Shaping a nanobody against an ASCH domain protein

A glutamate projected from a helix of the target, an ASCH domain-containing protein from Nostocales, and hydrogen-bonded to the backbone of the starting nanobody. All structures and binding effects described here were computed, not measured.

Target sequence: MKALSVRQPWAWAIIYALKNVENRGWPIHYRGDILIHAAKTCTKKEYQVAEEFGHCMGVVIPELISLRRGQVIGIVTIVDCQFSQVASGWGMPGQYHWKLENPREITPIPYIGQLGIFEVPDDLVREAIAHNQI

Starting binder sequence: QVQLQESGGGLVQPGGSLRLSCAASGLTISRSFMSWYRQAPGKERELVATTAGGGLYIQYADSVKGRFTISRDNAKNTVSLQMNSLKPEDTAVYYCNLDTYLNGRFPQYWGQGTQVTVSS

Computed backbone of the complex, before any changes:
């Protein structure tokens, strides 16, 4: 299944805080479900920037120590991609806005992320989805 | 009632500097996105710079990077734009913009604009 590595706390915001835009310097043509992998690295400065941004979005960002990293944490659907020079909600100016819908968590999958879009074995994903069901 | 008042525009020679200021009233800017936009005659309005919260989040248009500096003073409820190494293509009306989260909505507020003219 296709996956994207996203740095914390932005990965958390996609799954838990209705962050509906992923900002990238490159367009995406794929539409459909994609796994959100929380990247292993996160600097204190990056966290503080995201905390300020989140507060302006009306979101309380969890403490850095409580955020999952180096793990697949959820699924989201990519529904559109637009370049914008204008800031709009979670969309930053001068970026490609990957429009996201239907965020849902899964049982976390420890996994080594890669640059760009990468693949996670379907067997791992199917097991993690089954664990969220009662 | 939220109002934005710009000041500091004027006429300047190429290579000169200006400092724009925007005073906000009716809303505290400490949890808001504050931006500067500009519009030259016959052109669409474009982003110049934006900042959020305490000022750690900052973005600039490529055309002004290294020349312009956005800053905010949350205690005075103001945002400023320091404009250095001005060029004729920087000639435009400059607008202050406030974008905020309020009761589940994202209202935007605009100032009246201040003219910047760069000419020899």
């Amino acid at each position: 299944m296709k996956a994207l590595s996203v740095r914390q706390p932005w990965a958390w915001a996609i799954i838990y805080a209705l962050k509906n835009v992923e900002n990238r310097g490159w367009p995406i043509h794929y539409r459909g479900d994609i796994l959100i992998h929380a990247a292993k690295t996160c600097t204190k400065k990056e966290y503080q920037v995201a905390e300020e941004f989140g507060h302006c979005m009306g979101v309380v960002i969890p403490e850095l120590i409580s955020l999952r990293r180096g793990q697949v944490i959820g699924i989201v659907t990519i529904v559109d991609c637009q370049f914008s020079q204008v800031a709009s909600g979670w969309g930053m100016p001068g970026q490609y806005h990957w429009k996201l819908e239907n965020p849902r968590e899964i049982t976390p999958i420890p996994y080594i992320g890669q640059l760009g879009i990468f693949e996670v074995p379907d067997d791992l994903v199917r097991e993690a989805i089954a664990h969220n069901q009662i | 009632q939220v109002q934005l008042q710009e000041s500091g525009g004027g006429l300047v020679q190429p290579g000169g500097s200006l400092r724009l200021s925007c005073a906000a009233s009716g809303l505290t800017i400490s949890r808001s996105f504050m931006s500067w936009y500009r519009q030259a005659p016959g052109k669409e309005r474009e982003l110049v710079a934006t900042t959020a919260g305490g000022g750690l989040y900052i973005q600039y248009a490529d055309s002004v990077k290294g020349r312009f500096t956005i800053s905010r003073d949350n205690a005075k409820n103001t945002v400023s734009l320091q404009m250095n190494s001005l060029k004729p293509e920087d000639t435009a009306v400059y607008y202050c913009n406030l974008d905020t989260y309020l009761n589940g909505r994202f209202p935007q507020y605009w100032g009246q604009g201040t003219q910047v003219t760069v000419s020899s």

Numbering ran sequentially along each chain, without an antibody scheme. The glutamate, target Glu52, met the binder's CDR2 loop, whose Leu56 and Tyr57 lay against the same helix. Binder Phe33, Tyr101 and Phe106 gathered around target Met57.

In round 1, the binder with G55R was predicted to outbind the starting design. Arg55 kept the glycine's backbone hydrogen bond to target Glu52, while binder Arg31 gained contact with target His55, and binder Ala52 with target Glu52. Replacing a flexible glycine may have steadied the loop. This variant became the running best.

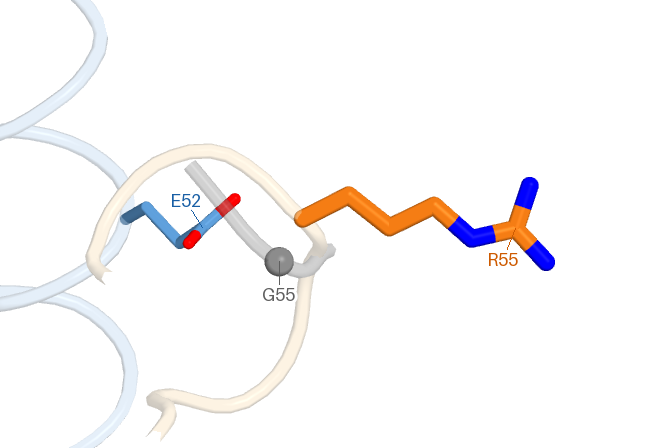
G55R beside target Glu52, with the old residue in gray, the new in orange and the target's in blue. Only one of the repeated predictions is pictured each time, with dashes for its possible hydrogen bonds; the text follows the consensus of the predictions, so the two can differ.

In round 2, R55H, L56F and L102R together were computed to be favorable for binding and were carried forward. Phe56 retained the leucine's contacts with target Gln48, Val49 and Glu52 and also reached Lys45, plausibly because a broad ring covered more helix. Binder position 55 kept its backbone bond, and position 102 made no lasting contact before or after.

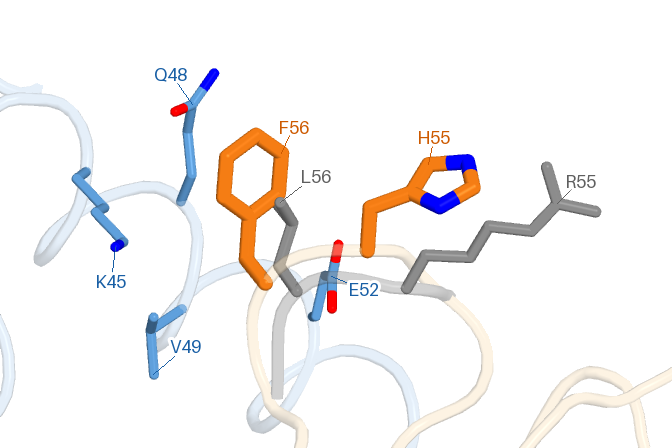
L56F and R55H with target Lys45, Gln48, Val49 and Glu52.

Once R31I and Y57H were introduced in round 3, binding was expected to fall far below the running best. The variant could not be placed reliably. Binder Arg31 had bonded to target His55, and Tyr57 had covered target Val49, Phe53 and Met92, a hydrophobic patch that a smaller, more polar histidine might suit poorly.

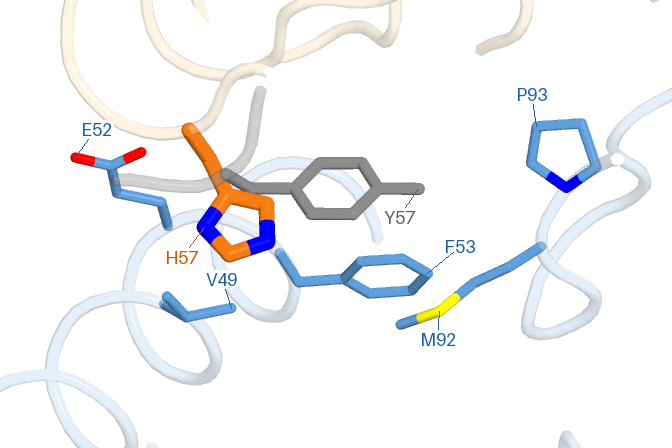
Y57H overlaid on the earlier pose, near target Val49, Phe53 and Met92.

The F56I and F106W variant of round 4 showed greatly reduced predicted binding. Ile56 no longer reached target Lys45. Trp106 still met target Met57 and Gly89, but binder Tyr101 and Trp110 lost target Gly58 and Val86, respectively. Either the missing CDR2 ring or the added CDR3 bulk could have been responsible.

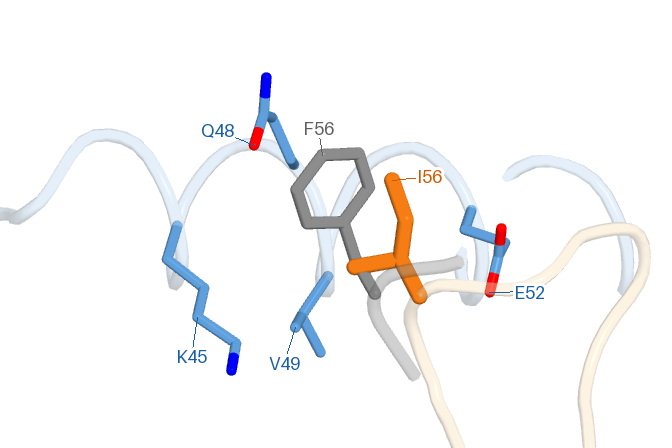
F56I with target Lys45, Gln48, Val49 and Glu52.

When F106T was applied in round 5, modelled binding persisted essentially unchanged. Thr106 kept target Gly89 but gave up Met57, and binder Tyr101 lost target Gly58. The ring at binder position 106 therefore seemed dispensable, although the mutation was not retained.

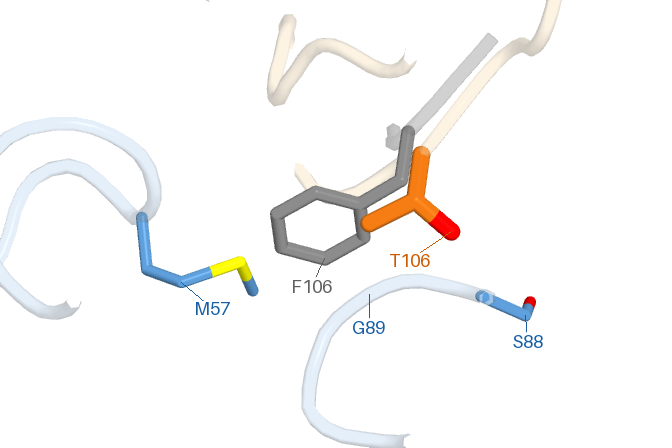
F106T with target Met57, Ser88 and Gly89.

In round 6, the binder with F56H and F106M was predicted to roughly match the running best, which stayed in place. His56 lost target Lys45 but held the other helix contacts, and Met106 preserved those with target Met57 and Gly89. A flat ring at binder position 56 thus appeared more important than reaching the lysine.

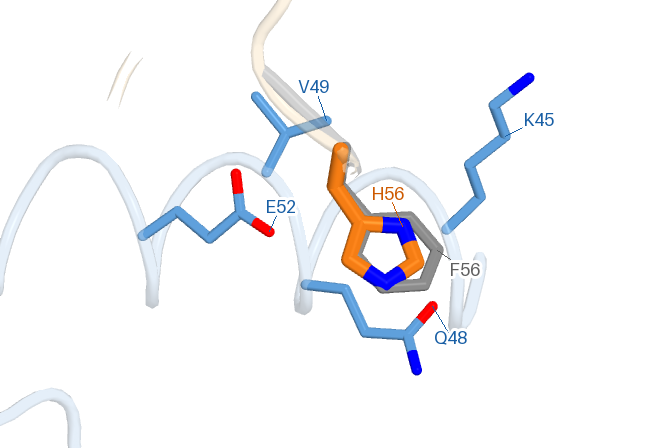
F56H with target Lys45, Gln48, Val49 and Glu52.

In round 7, S30T with F33R was computed to be unfavorable for binding. Phe33 had nestled against target Phe53, Cys56 and Met57; arginine kept only Phe53 and bonded to the Gly89 backbone. Thr30 lost the serine's faint contact with target His55, and binder Arg31 and Ala52 also lost packing. The new hydrogen bond apparently could not repay these losses.

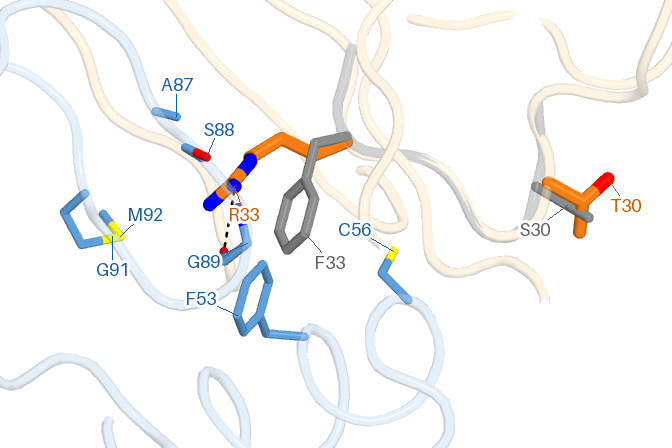
F33R and S30T with target Phe53, Cys56 and Gly89.

Once F33L, F56G and Y101L were combined in round 8, binding was expected to decrease sharply. No dependable model of the complex emerged. The replaced rings had covered the target from Lys45 to Gly58, so lost packing was a likely cause, though no single mutation could be blamed.

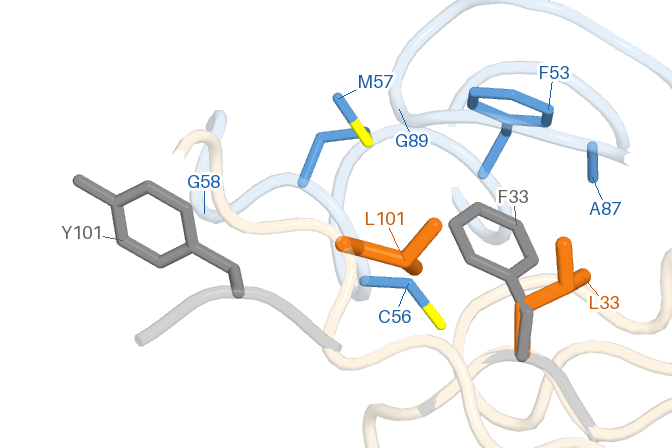
Y101L and F33L overlaid on the earlier pose, near target Phe53, Cys56, Met57 and Gly58.

The A52W, Y57G and Y101K variant of round 9 showed much weaker computed binding. Gly57 merely grazed target Val49, while Trp52 took over the tyrosine's contacts with target Val49, Phe53 and Met92. Lys101 kept target Met57 but lost Gly58. Binder His55 lost its bond to target Glu52, and binder Tyr37 parted from target Val86 and Ala87, suggesting that filling the patch from another position had shifted the nanobody.

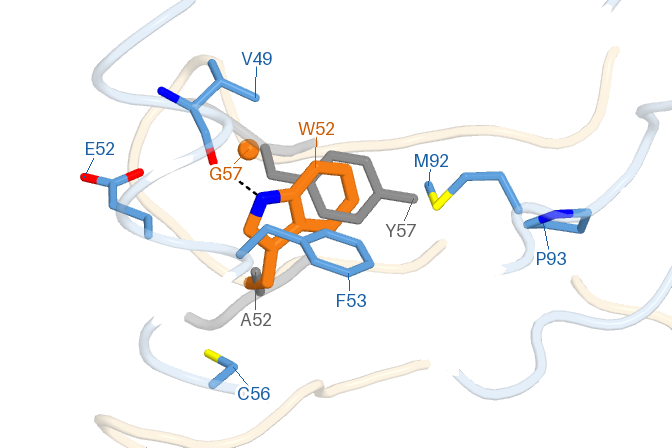
A52W and Y57G with target Val49, Glu52, Phe53 and Met92.

When T50I and D99W were applied in round 10, binding was predicted to weaken greatly. Binder position 50 remained peripheral, but Trp99 pressed against target Ala87, Ser88 and Gly89, which the aspartate had only brushed. Binder Ala52, Tyr101 and Trp110 all lost contacts, as though the large indole had wedged the surfaces apart.

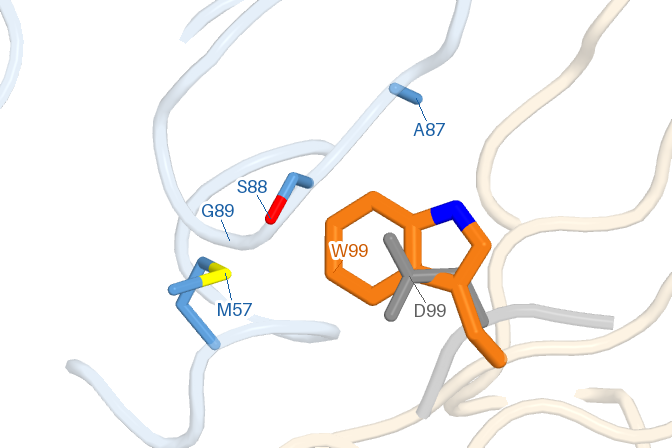
D99W with target Ala87, Ser88 and Gly89.

In round 11, the binder with F56G and Y57S was predicted to underperform the running best by a wide margin. Its placement was uncertain. Both CDR2 rings were gone, and glycine and serine presumably offered too little surface to cover the target helix and Met92.

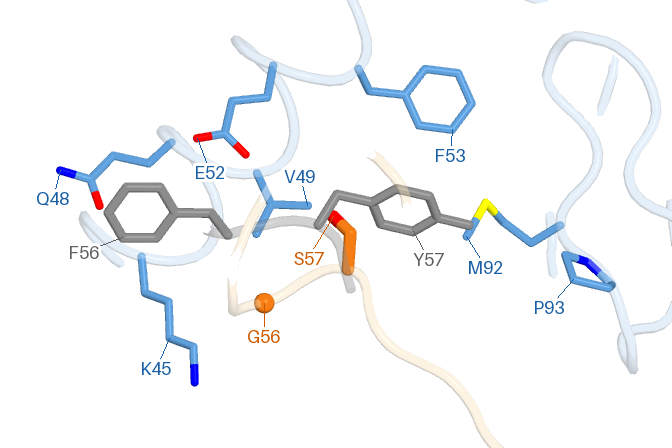
Y57S and F56G with target Val49, Glu52, Phe53 and Met92.

In round 12, F56Y with D99L was computed to favor binding, and both entered the running best. Tyr56 gave up target Lys45 but kept the other helix contacts and added a hydrogen bond to target Gln48. Leu99 settled against target Ala87, where aspartate had made only glancing contact. The added hydroxyl, the exchange of a charge for a moderate hydrophobe, or both may have helped.

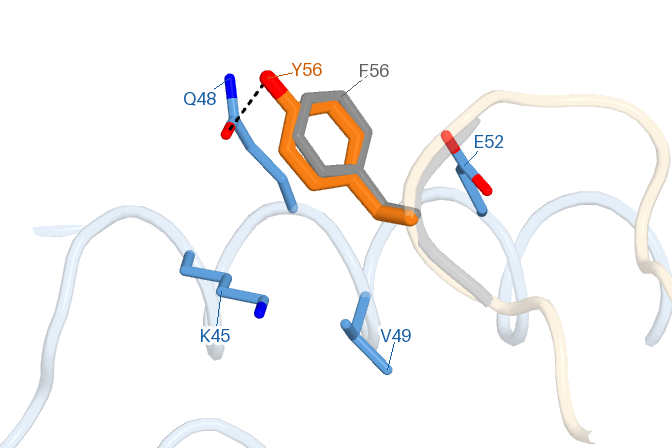
F56Y with target Lys45, Gln48, Val49 and Glu52.

Once F33N and Y56L were made in round 13, binding was expected to drop steeply. Asn33 scarcely reached the phenylalanine's former partners, target Phe53, Cys56 and Met57. Leu56 lost both the bond to target Gln48 and the packing against Val49. New contacts elsewhere, including binder Phe106 with target Trp90, apparently did not compensate.

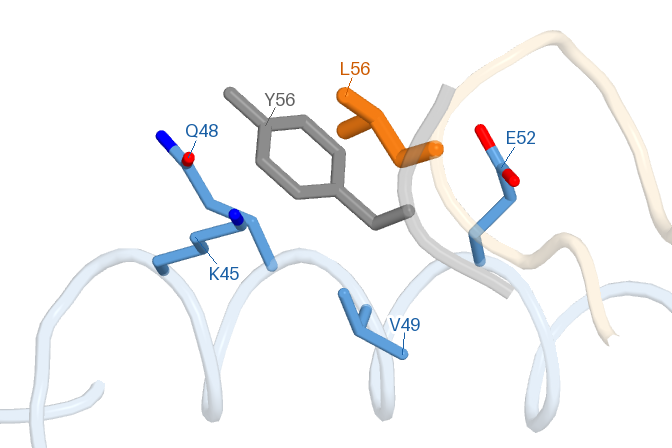
Y56L with target Gln48, Val49 and Glu52.

The Q59F variant of round 14 showed reduced predicted binding. Phe59 rested on target Pro93, which glutamine had only skimmed, but binder Tyr37 and Leu99 lost their hold on target Ala87, and binder Phe106 left target Gly89. The local gain seemed to come at the expense of the neighboring stretch of target loop.

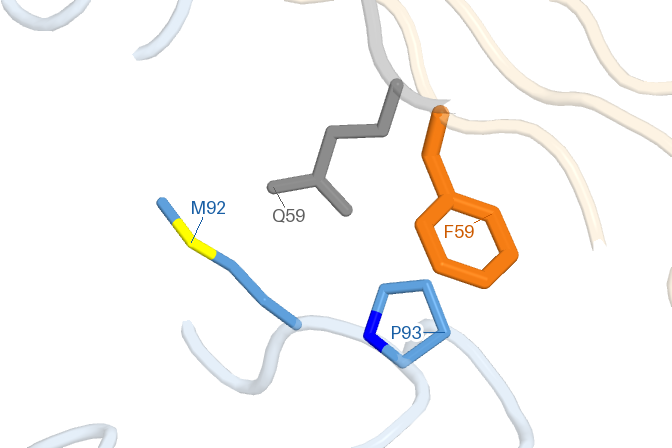
Q59F with target Met92 and Pro93.

When A52V and Y56D were applied in round 15, modelled binding weakened severely, and no trustworthy arrangement was found. Aspartate removed the ring from the helix and may have been repelled by target Glu52. Valine may also have crowded the spot where alanine had touched that glutamate.

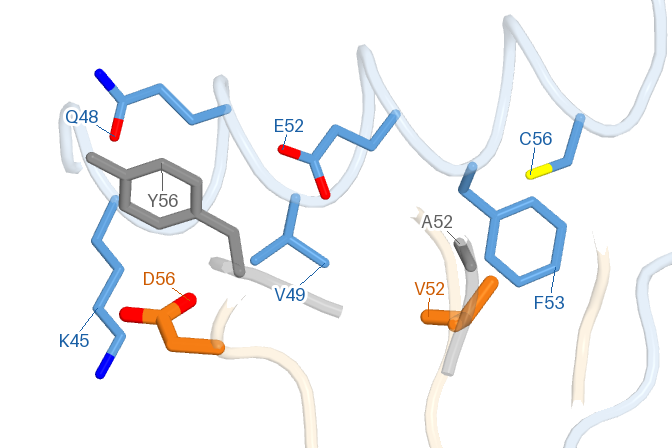
Y56D and A52V with target Gln48, Val49, Glu52 and Phe53.

In round 16, the binder with H55R and Y101K was predicted to outbind the running best and replaced it. Arg55 made the same backbone bond to target Glu52 as histidine, while Lys101 only brushed target Met57 and Gly58, against which tyrosine had packed. These contacts did not explain the gain, although added positive charge near the glutamate might have contributed.

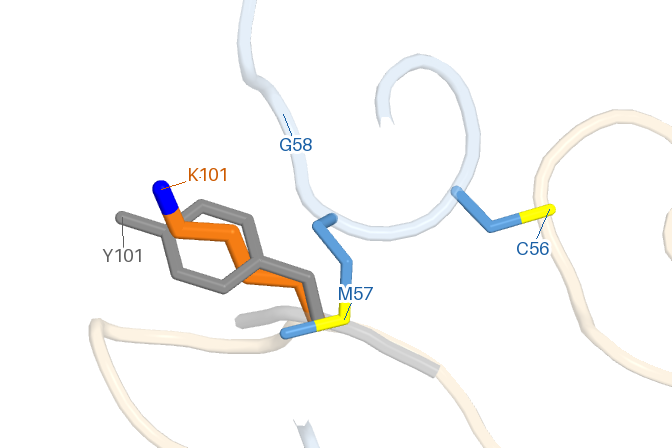
Y101K with target Cys56, Met57 and Gly58.

In round 17, G54N, Y57K and Q59Y together were computed to be highly unfavorable, leaving the binding geometry unresolved. Binder Gly54 and Gln59 had been marginal contacts, whereas Tyr57 had covered target Val49, Phe53 and Met92. A charge on that hydrophobic patch was a plausible cause, though the other mutations could have shared the blame.

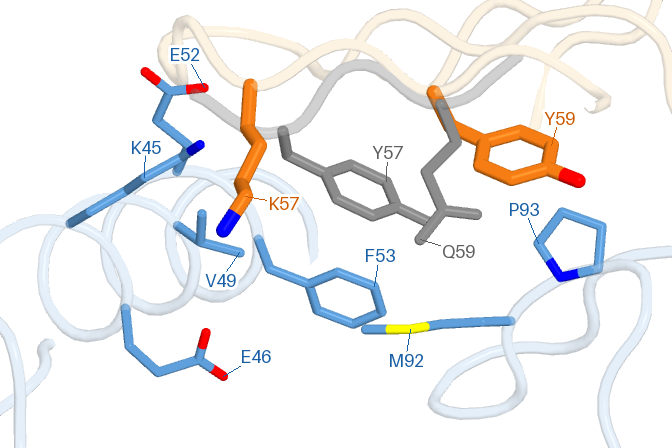
Y57K and Q59Y overlaid on the earlier pose, near target Val49, Phe53, Met92 and Pro93.

Once R55H and Q108Y were introduced in round 18, binding was expected to decrease. Binder His55 preserved the backbone bond to target Glu52, but Tyr108 lost the glutamine's hydrogen bond to the backbone of target Ala87. Either that loss or the removal of arginine's charge may have mattered.

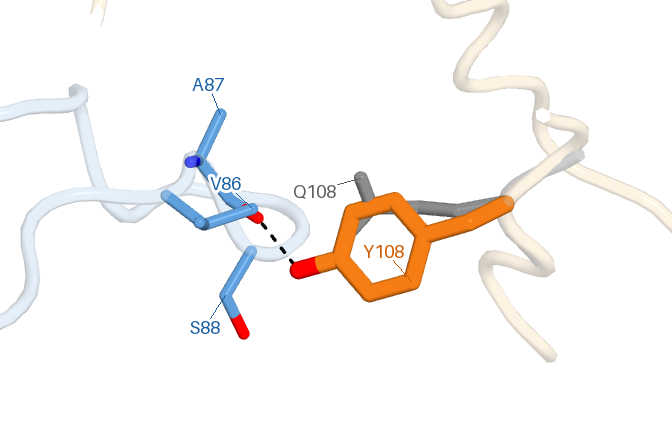
Q108Y with target Val86, Ala87 and Ser88.

The best design overall came from round 16 and was predicted to bind far better than the start. Its net mutations were G55R, L56Y, D99L, Y101K and L102R.

Final binder sequence: QVQLQESGGGLVQPGGSLRLSCAASGLTISRSFMSWYRQAPGKERELVATTAGGRYYIQYADSVKGRFTISRDNAKNTVSLQMNSLKPEDTAVYYCNLLTKRNGRFPQYWGQGTQVTVSS

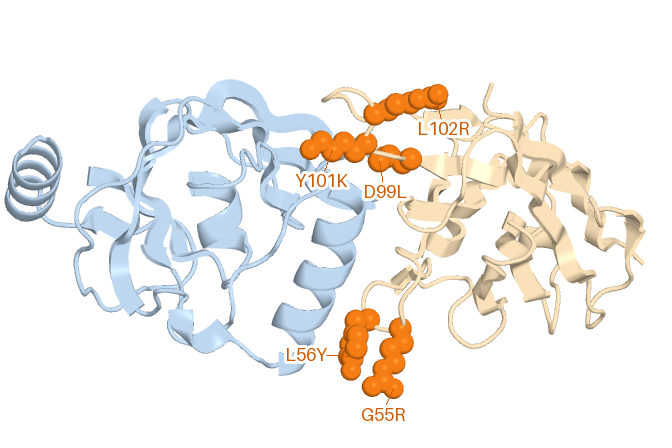
The final complex, with the target pale blue, the binder pale orange and side chains that differ from the start as orange spheres.

Taken together, the predictions favored a binder that laid aromatic rings along the target helix while its CDR2 backbone bonded to target Glu52. Binder Phe33 covered target Phe53, Cys56 and Met57; binder Tyr57 covered target Val49, Phe53 and Met92; and binder position 56 suited a ring, with tyrosine adding a bond to target Gln48. Arginine was preferred at binder position 55. Along the target's Val86 to Gly89 loop, the favored design used a medium-sized Leu99, hydrogen bonds from Tyr37 and Gln108, and packing from Trp110, while binder positions 101 and 106 needed no ring. Since most mutations came in groups, these preferences were largely inferred. The predictions argued against small or charged replacements for the helix-facing rings, and against extra bulk at binder positions 52, 59 and 99, where large aromatics gained local contacts as others were lost.